The target is a cupin domain-containing protein from Pseudonocardiaceae.

Target sequence: MSEHPTVTAVDALAAELLDEAESHSARRTARTLVSGNSLRSTLIAMLTGTELAEHDSPPAGTLHVLGGTVLLRTPSRQWELAEGDLVPLPPERHSVYALSDATLLLTVALH

Starting nanobody, numbered sequentially along the chain: EVQLVESGGGLVQAGGSLRLSCVASGITFDFFSMAWYRQPPGNERDWVATILDDAIDYADSVKGRFTVSRDNAKNTLYLQMNSLEPEDTATYYCWDDDNGIWGQGTLVTVSS

The two are predicted to dock like this:
């Protein structure tokens, strides 16, 4: 496409996804906002106490906390991340635990 | 239109195994944000597993018995179900967060 076809009001959508997560017994949901050949950005809503289980790290990526607080863990380290924080994804396998209701923007390189 | 089609359900004895497939049609998926749910007869849909990229989380009732995998070249998400119990009897659905769609479901019946 030759122009900017989609603008997302991320704050409004994050609130909608938190509401949606309350109706899902998994207590989290997600929505891919940008999907290209080289890059994906996904908005994730997690209710307090939910987790993204330990998983492999992509070649590169960032995690940006839009709301709430989460714990990012690797086997050797952990970080508590709060609203406004942006971190590169660690190269190790990692997990994310929601310390509160949280919204996150995950951006990953696909190769 | 994007569709999800589950298959692999059937009747199986307690202790047995089944592998369910969820095949996406219409476009190529990478199955980035997906879930498996099940609906026991007369009950609401319950979460079985969620998938976000390589992060796979399981409901406590299925941990250690069920395993999710995927094959993006075949546009297929799998649910391997081992050590099946009568309580696992349900219609199993896959769900795609990105497109907001459910599959049609595949019935699993576990007899004692």
């Amino acid at each position: 496409m030759s122009e900017h076809p989609t603008v997302t009001a991320v704050d409004a959508l994050a609130a909608e996804l938190l509401d949606e997560a309350e109706s899902h017994s998994a207590r989290r949901t997600a929505r891919t906002l940008v999907s290209g050949n080289s890059l994906r950005s996904t908005l994730i809503a997690m209710l307090t106490g939910t987790e993204l289980a330990e998983h492999d790290s992509p070649p590169a990526g960032t995690l940006h906390v839009l709301g709430g607080t989460v714990l990012l863990r690797t086997p050797s380290r952990q970080w508590e991340l709060a609203e406004g924080d942006l971190v590169p994804l660690p190269p190790e396998r990692h997990s994310v635990y929601a310390l509160s209701d949280a919204t996150l923007l995950l951006t990953v390189a696909l190769h | 239109e994007v569709q999800l089609v589950e298959s692999g359900g059937g009747l199986v004895q307690a202790g047995g195994s089944l592998r369910l497939s969820c095949v996406a049609s219409g476009i190529t998926f990478d199955f980035f944000s997906m879930a498996w749910y099940r609906q026991p007869p007369g009950n609401e849909r319950d979460w079985v597993a969620t998938i976000l990229d390589d992060a796979i989380d399981y409901a406590d009732s299925v941990k250690g018995r069920f395993t999710v995998s995927r094959d993006n070249a075949k546009n297929t998400l799998y649910l391997q179900m081992n050590s099946l119990e009568p309580e696992d009897t349900a219609t199993y659905y896959c769900w795609d967060d990105d497109n907001g769609i459910w599959g049609q479901g595949t019935l699993v019946t576990v007899s004692s």

Nothing here has been tested at the bench: every structure and every effect on binding is a computed prediction.

The first design is D30S+S33A, in the binder's CDR1. Asp30 forms a salt bridge with the target's Arg40, while Ser33 only grazes its Ala30. Does this variant hold the target more tightly?

Result: Seemingly not; its predicted grip loosens, and no reliable pose emerges. Losing the charge pair may matter, as may losing the hydroxyl at position 33. The starting sequence remains the parent, the best design so far.

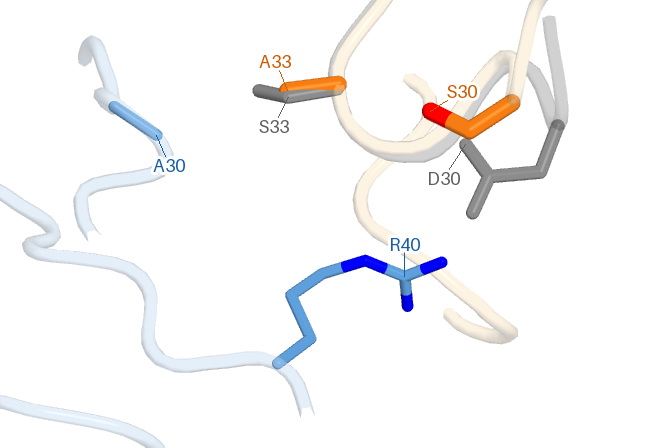
D30S+S33A overlaid on the parent's pose near target Ala30 and Arg40, with old side chains gray, new ones orange and target residues blue. The close-ups each come from a single predicted structure, whose polar contacts are dashed; the discussion ignores those that don't recur across predictions.

In the binder, CDR2's Ala55 rests against target His55, and CDR3's Trp95 against target His24. Is A55R+W95E bad news for binding?

Result: Yes, very bad news in the prediction, which cannot place the binder with confidence. Both replacements put a charge where a nonpolar surface met a histidine ring, a plausible cost. Neither is kept.

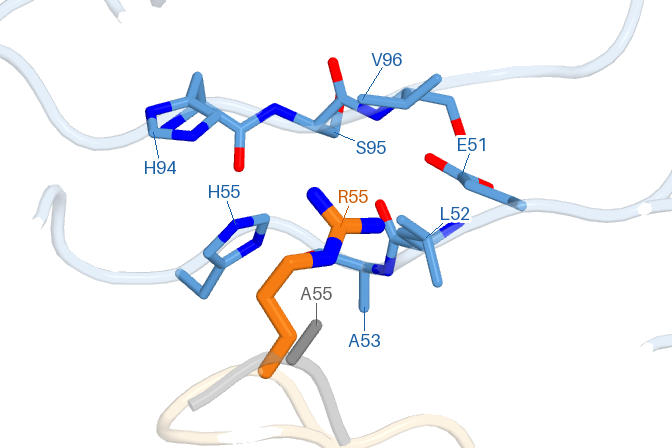
A55R overlaid on the parent's pose near target Leu52, Ala53 and His55.

The binder's Leu52 packs against Ile44 and Leu52 of the target, and its Asp54 brushes target His55. Suppose someone claims that L52I+D54E beats the parent. Should we agree?

Result: Agree; it is predicted to bind far better, and becomes the parent. The pose shifts. Ile52 now sits against target Arg28, Ala30 and Ile44, and the longer Glu54 packs on His55. Elsewhere, binder Trp47 reaches Arg28, while binder Asp53 gains a salt bridge with Arg40 and a contact with Leu106. Isoleucine branches closer to the backbone than leucine and may fit these target strands better, though the two replacements share the credit.

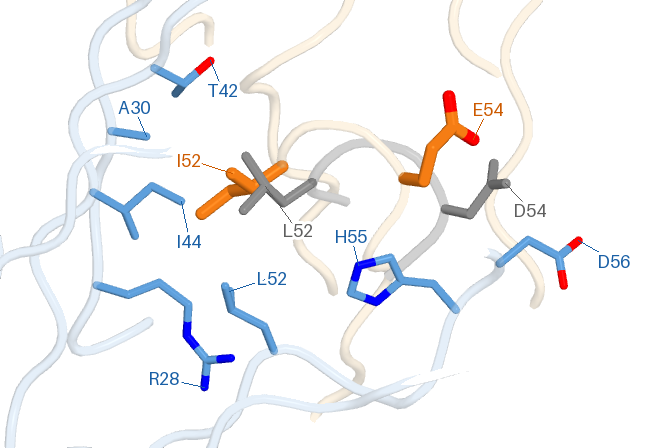
L52I+D54E beside target Arg28, Ala30, Ile44 and His55.

Next is D53E+D97H. Besides those Asp53 contacts, it affects CDR3's Asp97, which packs and hydrogen-bonds with target Thr29 and bonds through its backbone to Arg31. Is this pair affinity-enhancing, affinity-reducing or neutral?

Result: Strongly affinity-reducing, by prediction, with no dependable pose. Glutamate keeps the charge but may overshoot Arg40, or the histidine ring may fit poorly beside Thr29. The parent stays.

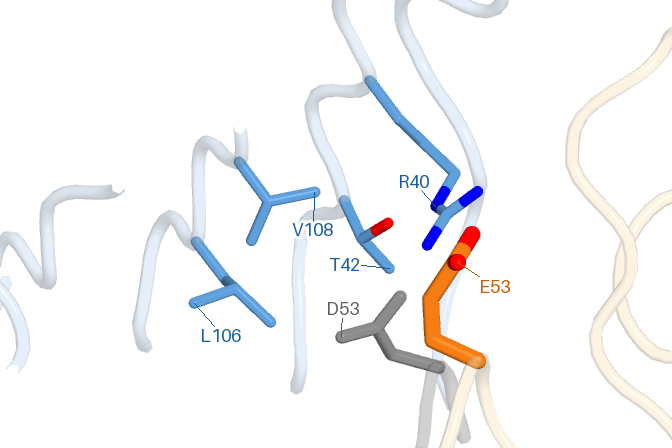
D53E overlaid on the parent's pose near target Arg40, Thr42 and Leu106.

Binder Phe32 lies against target Arg40, Glu54 against His55, and Ala55 against Leu52 and His55. After F32D+E54Y+A55I, how well does the nanobody bind?

Result: Probably less well, so all three are dropped. Asp32 makes a salt bridge with target Arg40, hydrogen-bonds to Ser35 and touches Thr32. Tyr54 hydrogen-bonds to target His55 and His94 and packs widely, including on Leu89, Leu106 and Val108. Ile55 keeps alanine's partners. However, binder Ile52 loses Arg28, Asp53 loses Leu106, and Asp57 loses the target's Leu52. The new contacts may come at the expense of CDR2's existing fit.

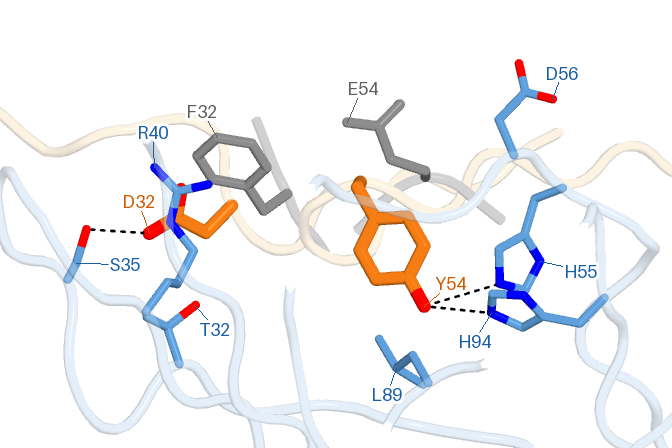
E54Y and F32D among target Ser35, Arg40, His55 and His94.

E54D+D97Q shortens the binder side chain touching target His55 and swaps the aspartate at target Thr29 for a longer, neutral amide. Does this variant lose affinity?

Result: Yes, a great deal of predicted affinity is lost, along with any trustworthy pose. Aspartate at position 54 hardly reached His55 in the starting design, so reach may matter, but glutamine could also be responsible. The parent is unchanged.

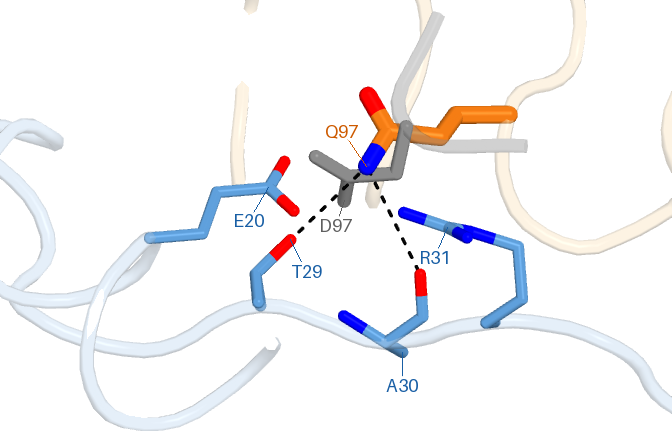
D97Q near target Thr29, Ala30 and Arg31.

D53L+A55K+D97I replaces the binder's acid paired with target Arg40, its alanine against Leu52 and His55, and its acid bonded to Thr29. Does the nanobody now hold on more tightly?

Result: Seemingly not; the modelled grip is far looser and the pose uncertain, so the design is discarded. Leucine cannot form the salt bridge, and lysine brings charge to a packing site. Either could be costly, as could isoleucine's branching at position 97.

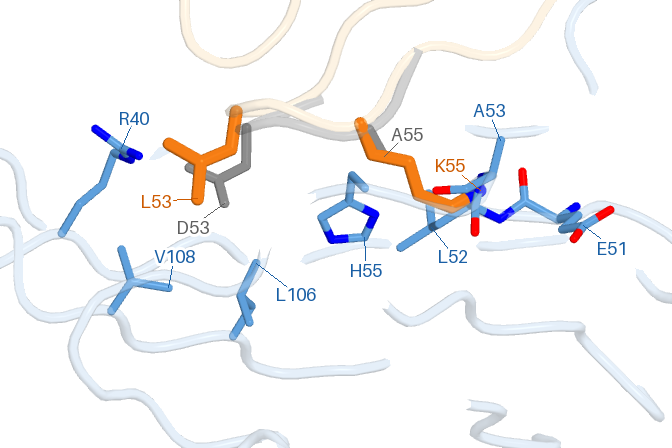
D53L and A55K overlaid on the parent's pose near target Arg40, Leu52 and His55.

Binder Ser33 skims target Ala30, Ile52 packs on Arg28, Ala30 and Ile44, and Ala55 meets Leu52 and His55. Does S33G+I52V+A55R spell trouble for binding?

Result: Yes, serious trouble is predicted, and no convincing pose is found. Valine may underfill isoleucine's space, and glycine may loosen CDR1. Every design with a positive charge at position 55 has now fared badly, though always with other replacements present. The parent stands.

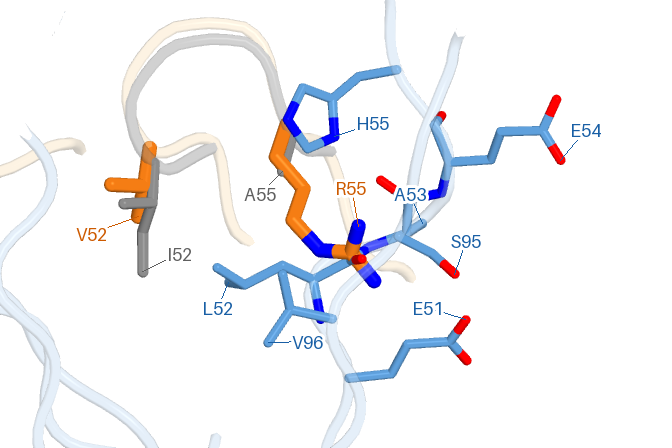
I52V and A55R overlaid on the parent's pose, with target Leu52, Ala53 and His55.

In CDR2, Thr50 packs against target Arg28, and Ile56 has only a glancing contact with target Ala53. Would you agree that T50A+I56F makes a better binder than the parent?

Result: Disagree; it is expected to bind far worse, with no settled pose, and is set aside. Alanine offers Arg28 less surface, while a phenyl ring at position 56 might disturb the loop.

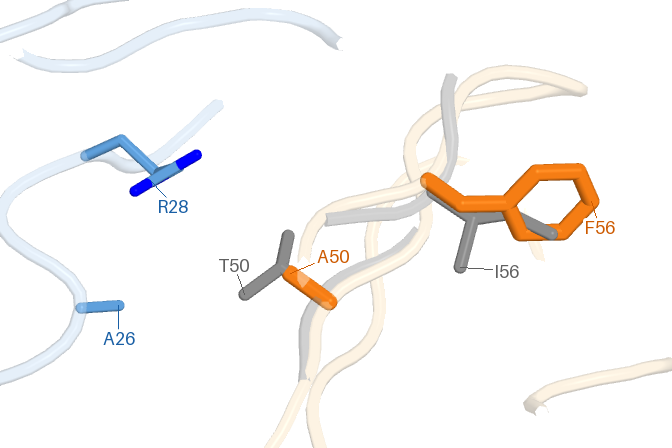
T50A+I56F overlaid on the parent's pose near target Ala26 and Arg28.

F32Y+I52T+D97E alters the binder's ring against target Arg40, its isoleucine over Ala30 and Ile44, and its acid at Thr29. Does it enhance affinity, reduce it or leave it alone?

Result: It sharply reduces predicted affinity and leaves the pose in doubt. The replacements look conservative, but threonine puts a smaller, polar group on a largely nonpolar patch. That is one possible cause among the three, none of which is kept.

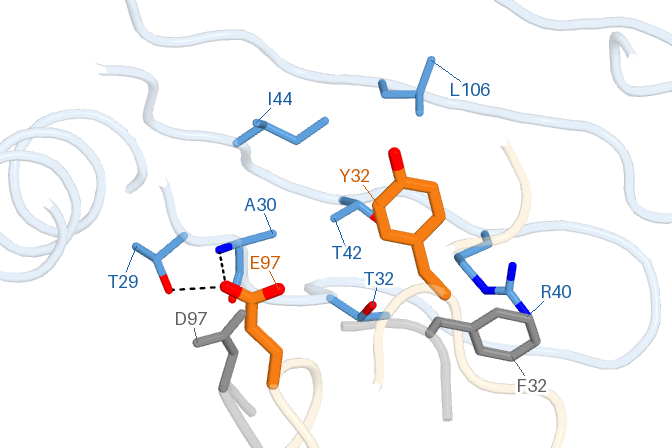
D97E and F32Y near target Thr29, Ala30 and Arg40.

Binder Phe32, Glu54 and Trp95 pack on target Arg40, His55 and His24, respectively. How well does the nanobody bind after F32R+E54P+W95S?

Result: Probably far less well, and the model offers no firm pose. Arginine would face another positive charge, proline constrains the CDR2 backbone, and serine gives up a broad aromatic surface. Any of these might explain it, and the parent carries on.

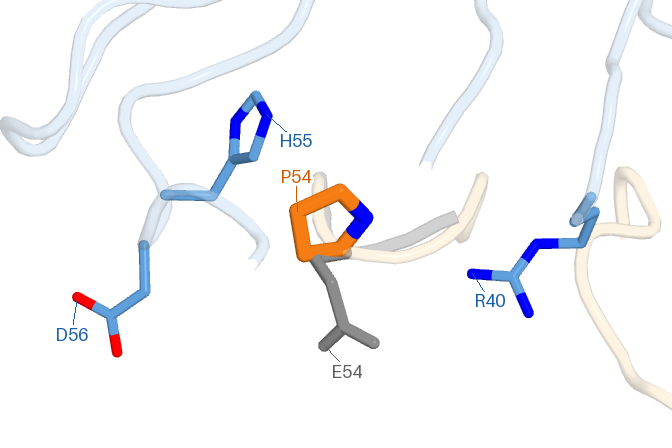
E54P overlaid on the parent's pose near target Arg40, His55 and Asp56.

F32E+T50A changes two binder residues that lean on target arginines, Phe32 on Arg40 and Thr50 on Arg28. Is affinity lost?

Result: Yes, the computed loss is large, no credible pose remains, and the pair is dropped. An acid near Arg40 sounds attractive, but the earlier design with Asp32 also fell short. Packing against these arginines may be worth more than extra charge.

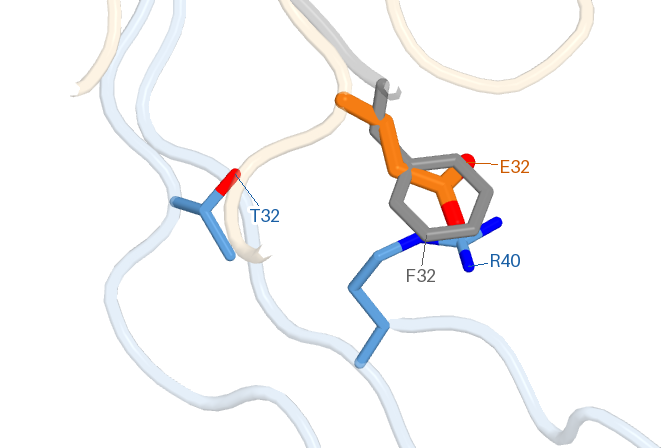
F32E overlaid on the parent's pose near target Thr32 and Arg40.

I52V+D98A trims the binder's isoleucine on target Arg28, Ala30 and Ile44. It also replaces CDR3's Asp98, which packs on target Thr32 and hydrogen-bonds to its side chain and backbone. Is the hold any tighter?

Result: Seemingly not; it is predicted to be much weaker, with the binder's placement unresolved. Valine offers less packing and alanine has no side-chain hydrogen bonds, so both could contribute. The parent remains.

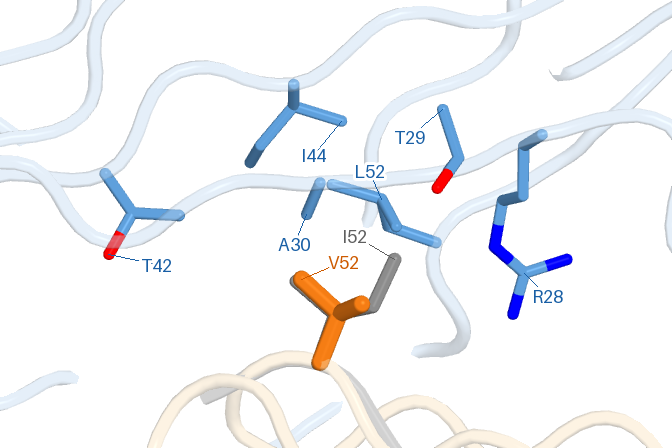
I52V beside target Arg28, Ala30 and Ile44.

Now consider A55I+D97M+G100R. Binder Ala55 touches target Leu52 and His55, Asp97 bonds to Thr29 and Arg31, and CDR3's Gly100 has no lasting target contact. Is this combination bad news for binding?

Result: No, the prediction is good news, and this becomes the parent. Ile55 presents a larger nonpolar side chain to the same partners. Met97 gives up the Thr29 hydrogen bond but packs on Thr29 and Ala30, keeping the backbone bond to Arg31. Arg100 forms a salt bridge with target Glu16 and touches Glu20, although it lies near the like-charged Arg31. Binder Ser33 and Tyr37 gain hydrogen bonds to Thr32 and the Ala26 backbone, respectively, while Glu54 leaves His55. Flexible nonpolar packing and the new charge pair plausibly help, but their shares are unknown.

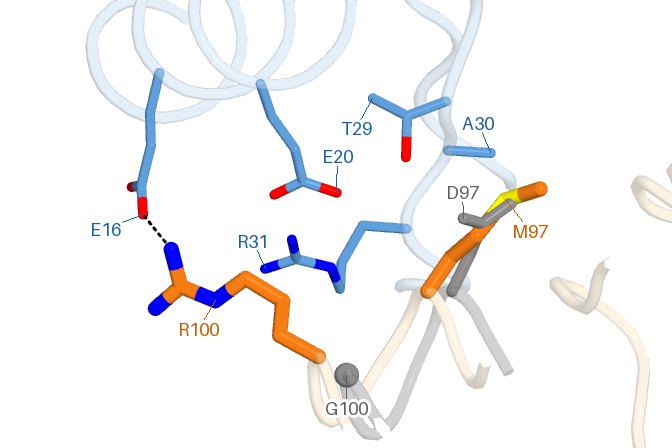
D97M and G100R with target Glu16, Glu20, Thr29, Ala30 and Arg31.

In CDR1, Phe31 makes no persistent target contact, while Ser33 now packs on target Ala30 and hydrogen-bonds to Thr32. Is it fair to claim that F31L+S33N improves on the parent?

Result: It is; predicted binding improves, and both replacements carry forward. Leu31 also stays clear of the target, and Asn33 keeps serine's contacts. Binder Arg70 is no longer close to the like-charged target Arg40, but Asp53 and Asp98 lose their packing on Leu106 and Thr32. These contacts do not clearly explain the gain.

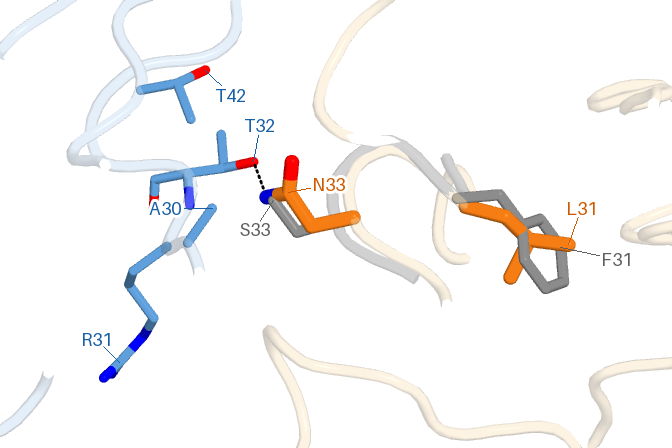
S33N and F31L near target Ala30, Arg31 and Thr32.

Binder Ile55 packs on target Leu52 and His55, Met97 covers Thr29 and Ala30, and Asp98 hydrogen-bonds to Thr32. Would you class I55H+M97Y+D98W as enhancing, reducing or neutral for affinity?

Result: Heavily reducing, according to the model, which finds no secure pose. The rigid rings may crowd the interface, and tryptophan cannot accept hydrogen bonds as aspartate does. The parent is retained.

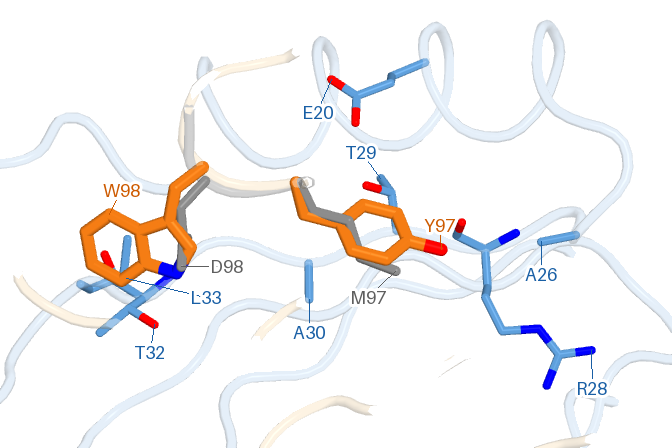
D98W and M97Y overlaid on the parent's pose near target Thr29, Ala30 and Thr32.

Binder Asn33 contacts target Ala30 and Thr32, and Thr50 rests on Arg28. After N33S+T50E, how good is the binding?

Result: Probably worse than the parent's, so neither is kept. Ser33 still bonds to Thr32 but loses Ala30. Glu50 forms a salt bridge with Arg28, yet binder Asp57 loses its own bridge to that arginine and Ile52 stops packing on it. The new acid may simply displace existing partners.

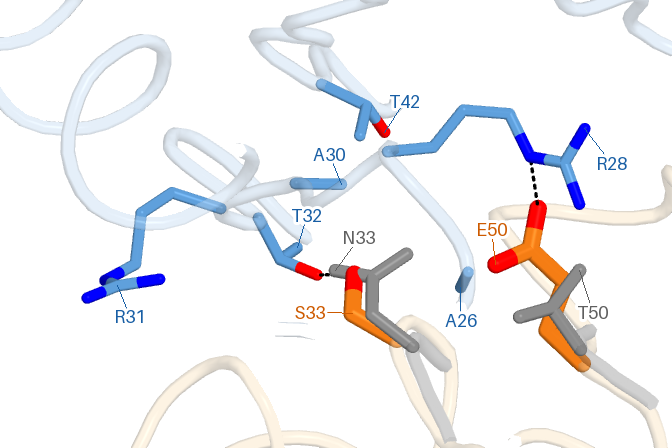
N33S+T50E beside target Arg28, Ala30 and Thr32.

The best design overall carries F31L+S33N+L52I+D54E+A55I+D97M+G100R. It is predicted to bind far better than the start, with a confidently modelled interface.

Final sequence: EVQLVESGGGLVQAGGSLRLSCVASGITFDLFNMAWYRQPPGNERDWVATIIDEIIDYADSVKGRFTVSRDNAKNTLYLQMNSLEPEDTATYYCWDMDNRIWGQGTLVTVSS

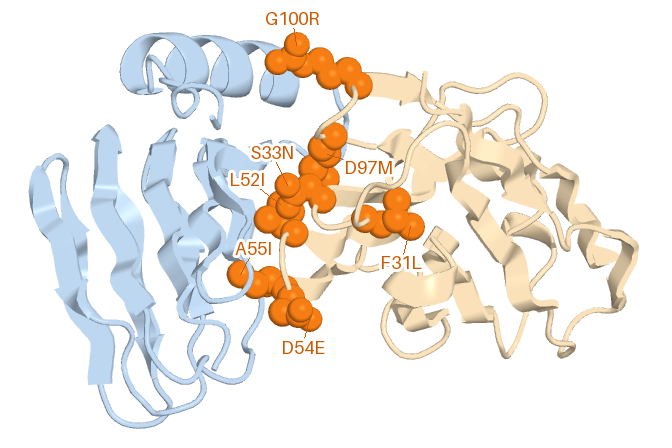
The final complex, with the target pale blue, the binder pale orange and side chains that differ from the start as orange spheres.

What does this target want? No replacement was tried alone, so the lessons are inferences. The predictions favor nonpolar packing, with binder Ile52 on target Arg28, Ala30 and Ile44, Ile55 on Leu52 and His55, and flexible Met97 on Thr29 and Ala30. They also favor keeping the binder's aromatics, Phe32 on Arg40, Trp95 on His24, and framework Trp47 on Ser25, Ala26 and Arg28.

Around that packing, the favored design places charges precisely. Binder Asp53 and Glu54 pair with target Arg40, Asp57 pairs with Arg28 while Thr50 packs against it, and Arg100 ends up paired with Glu20. Short polar side chains, Asn33 and Asp98, hydrogen-bond to target Thr32.

The predictions argue against shrinking binder position 52, putting positive charge at 55, placing rings at 97, or giving up Trp95 or Asp98. They also discourage acids at 32 and 50, where designs that gained a salt bridge lost established contacts and were predicted to bind less well.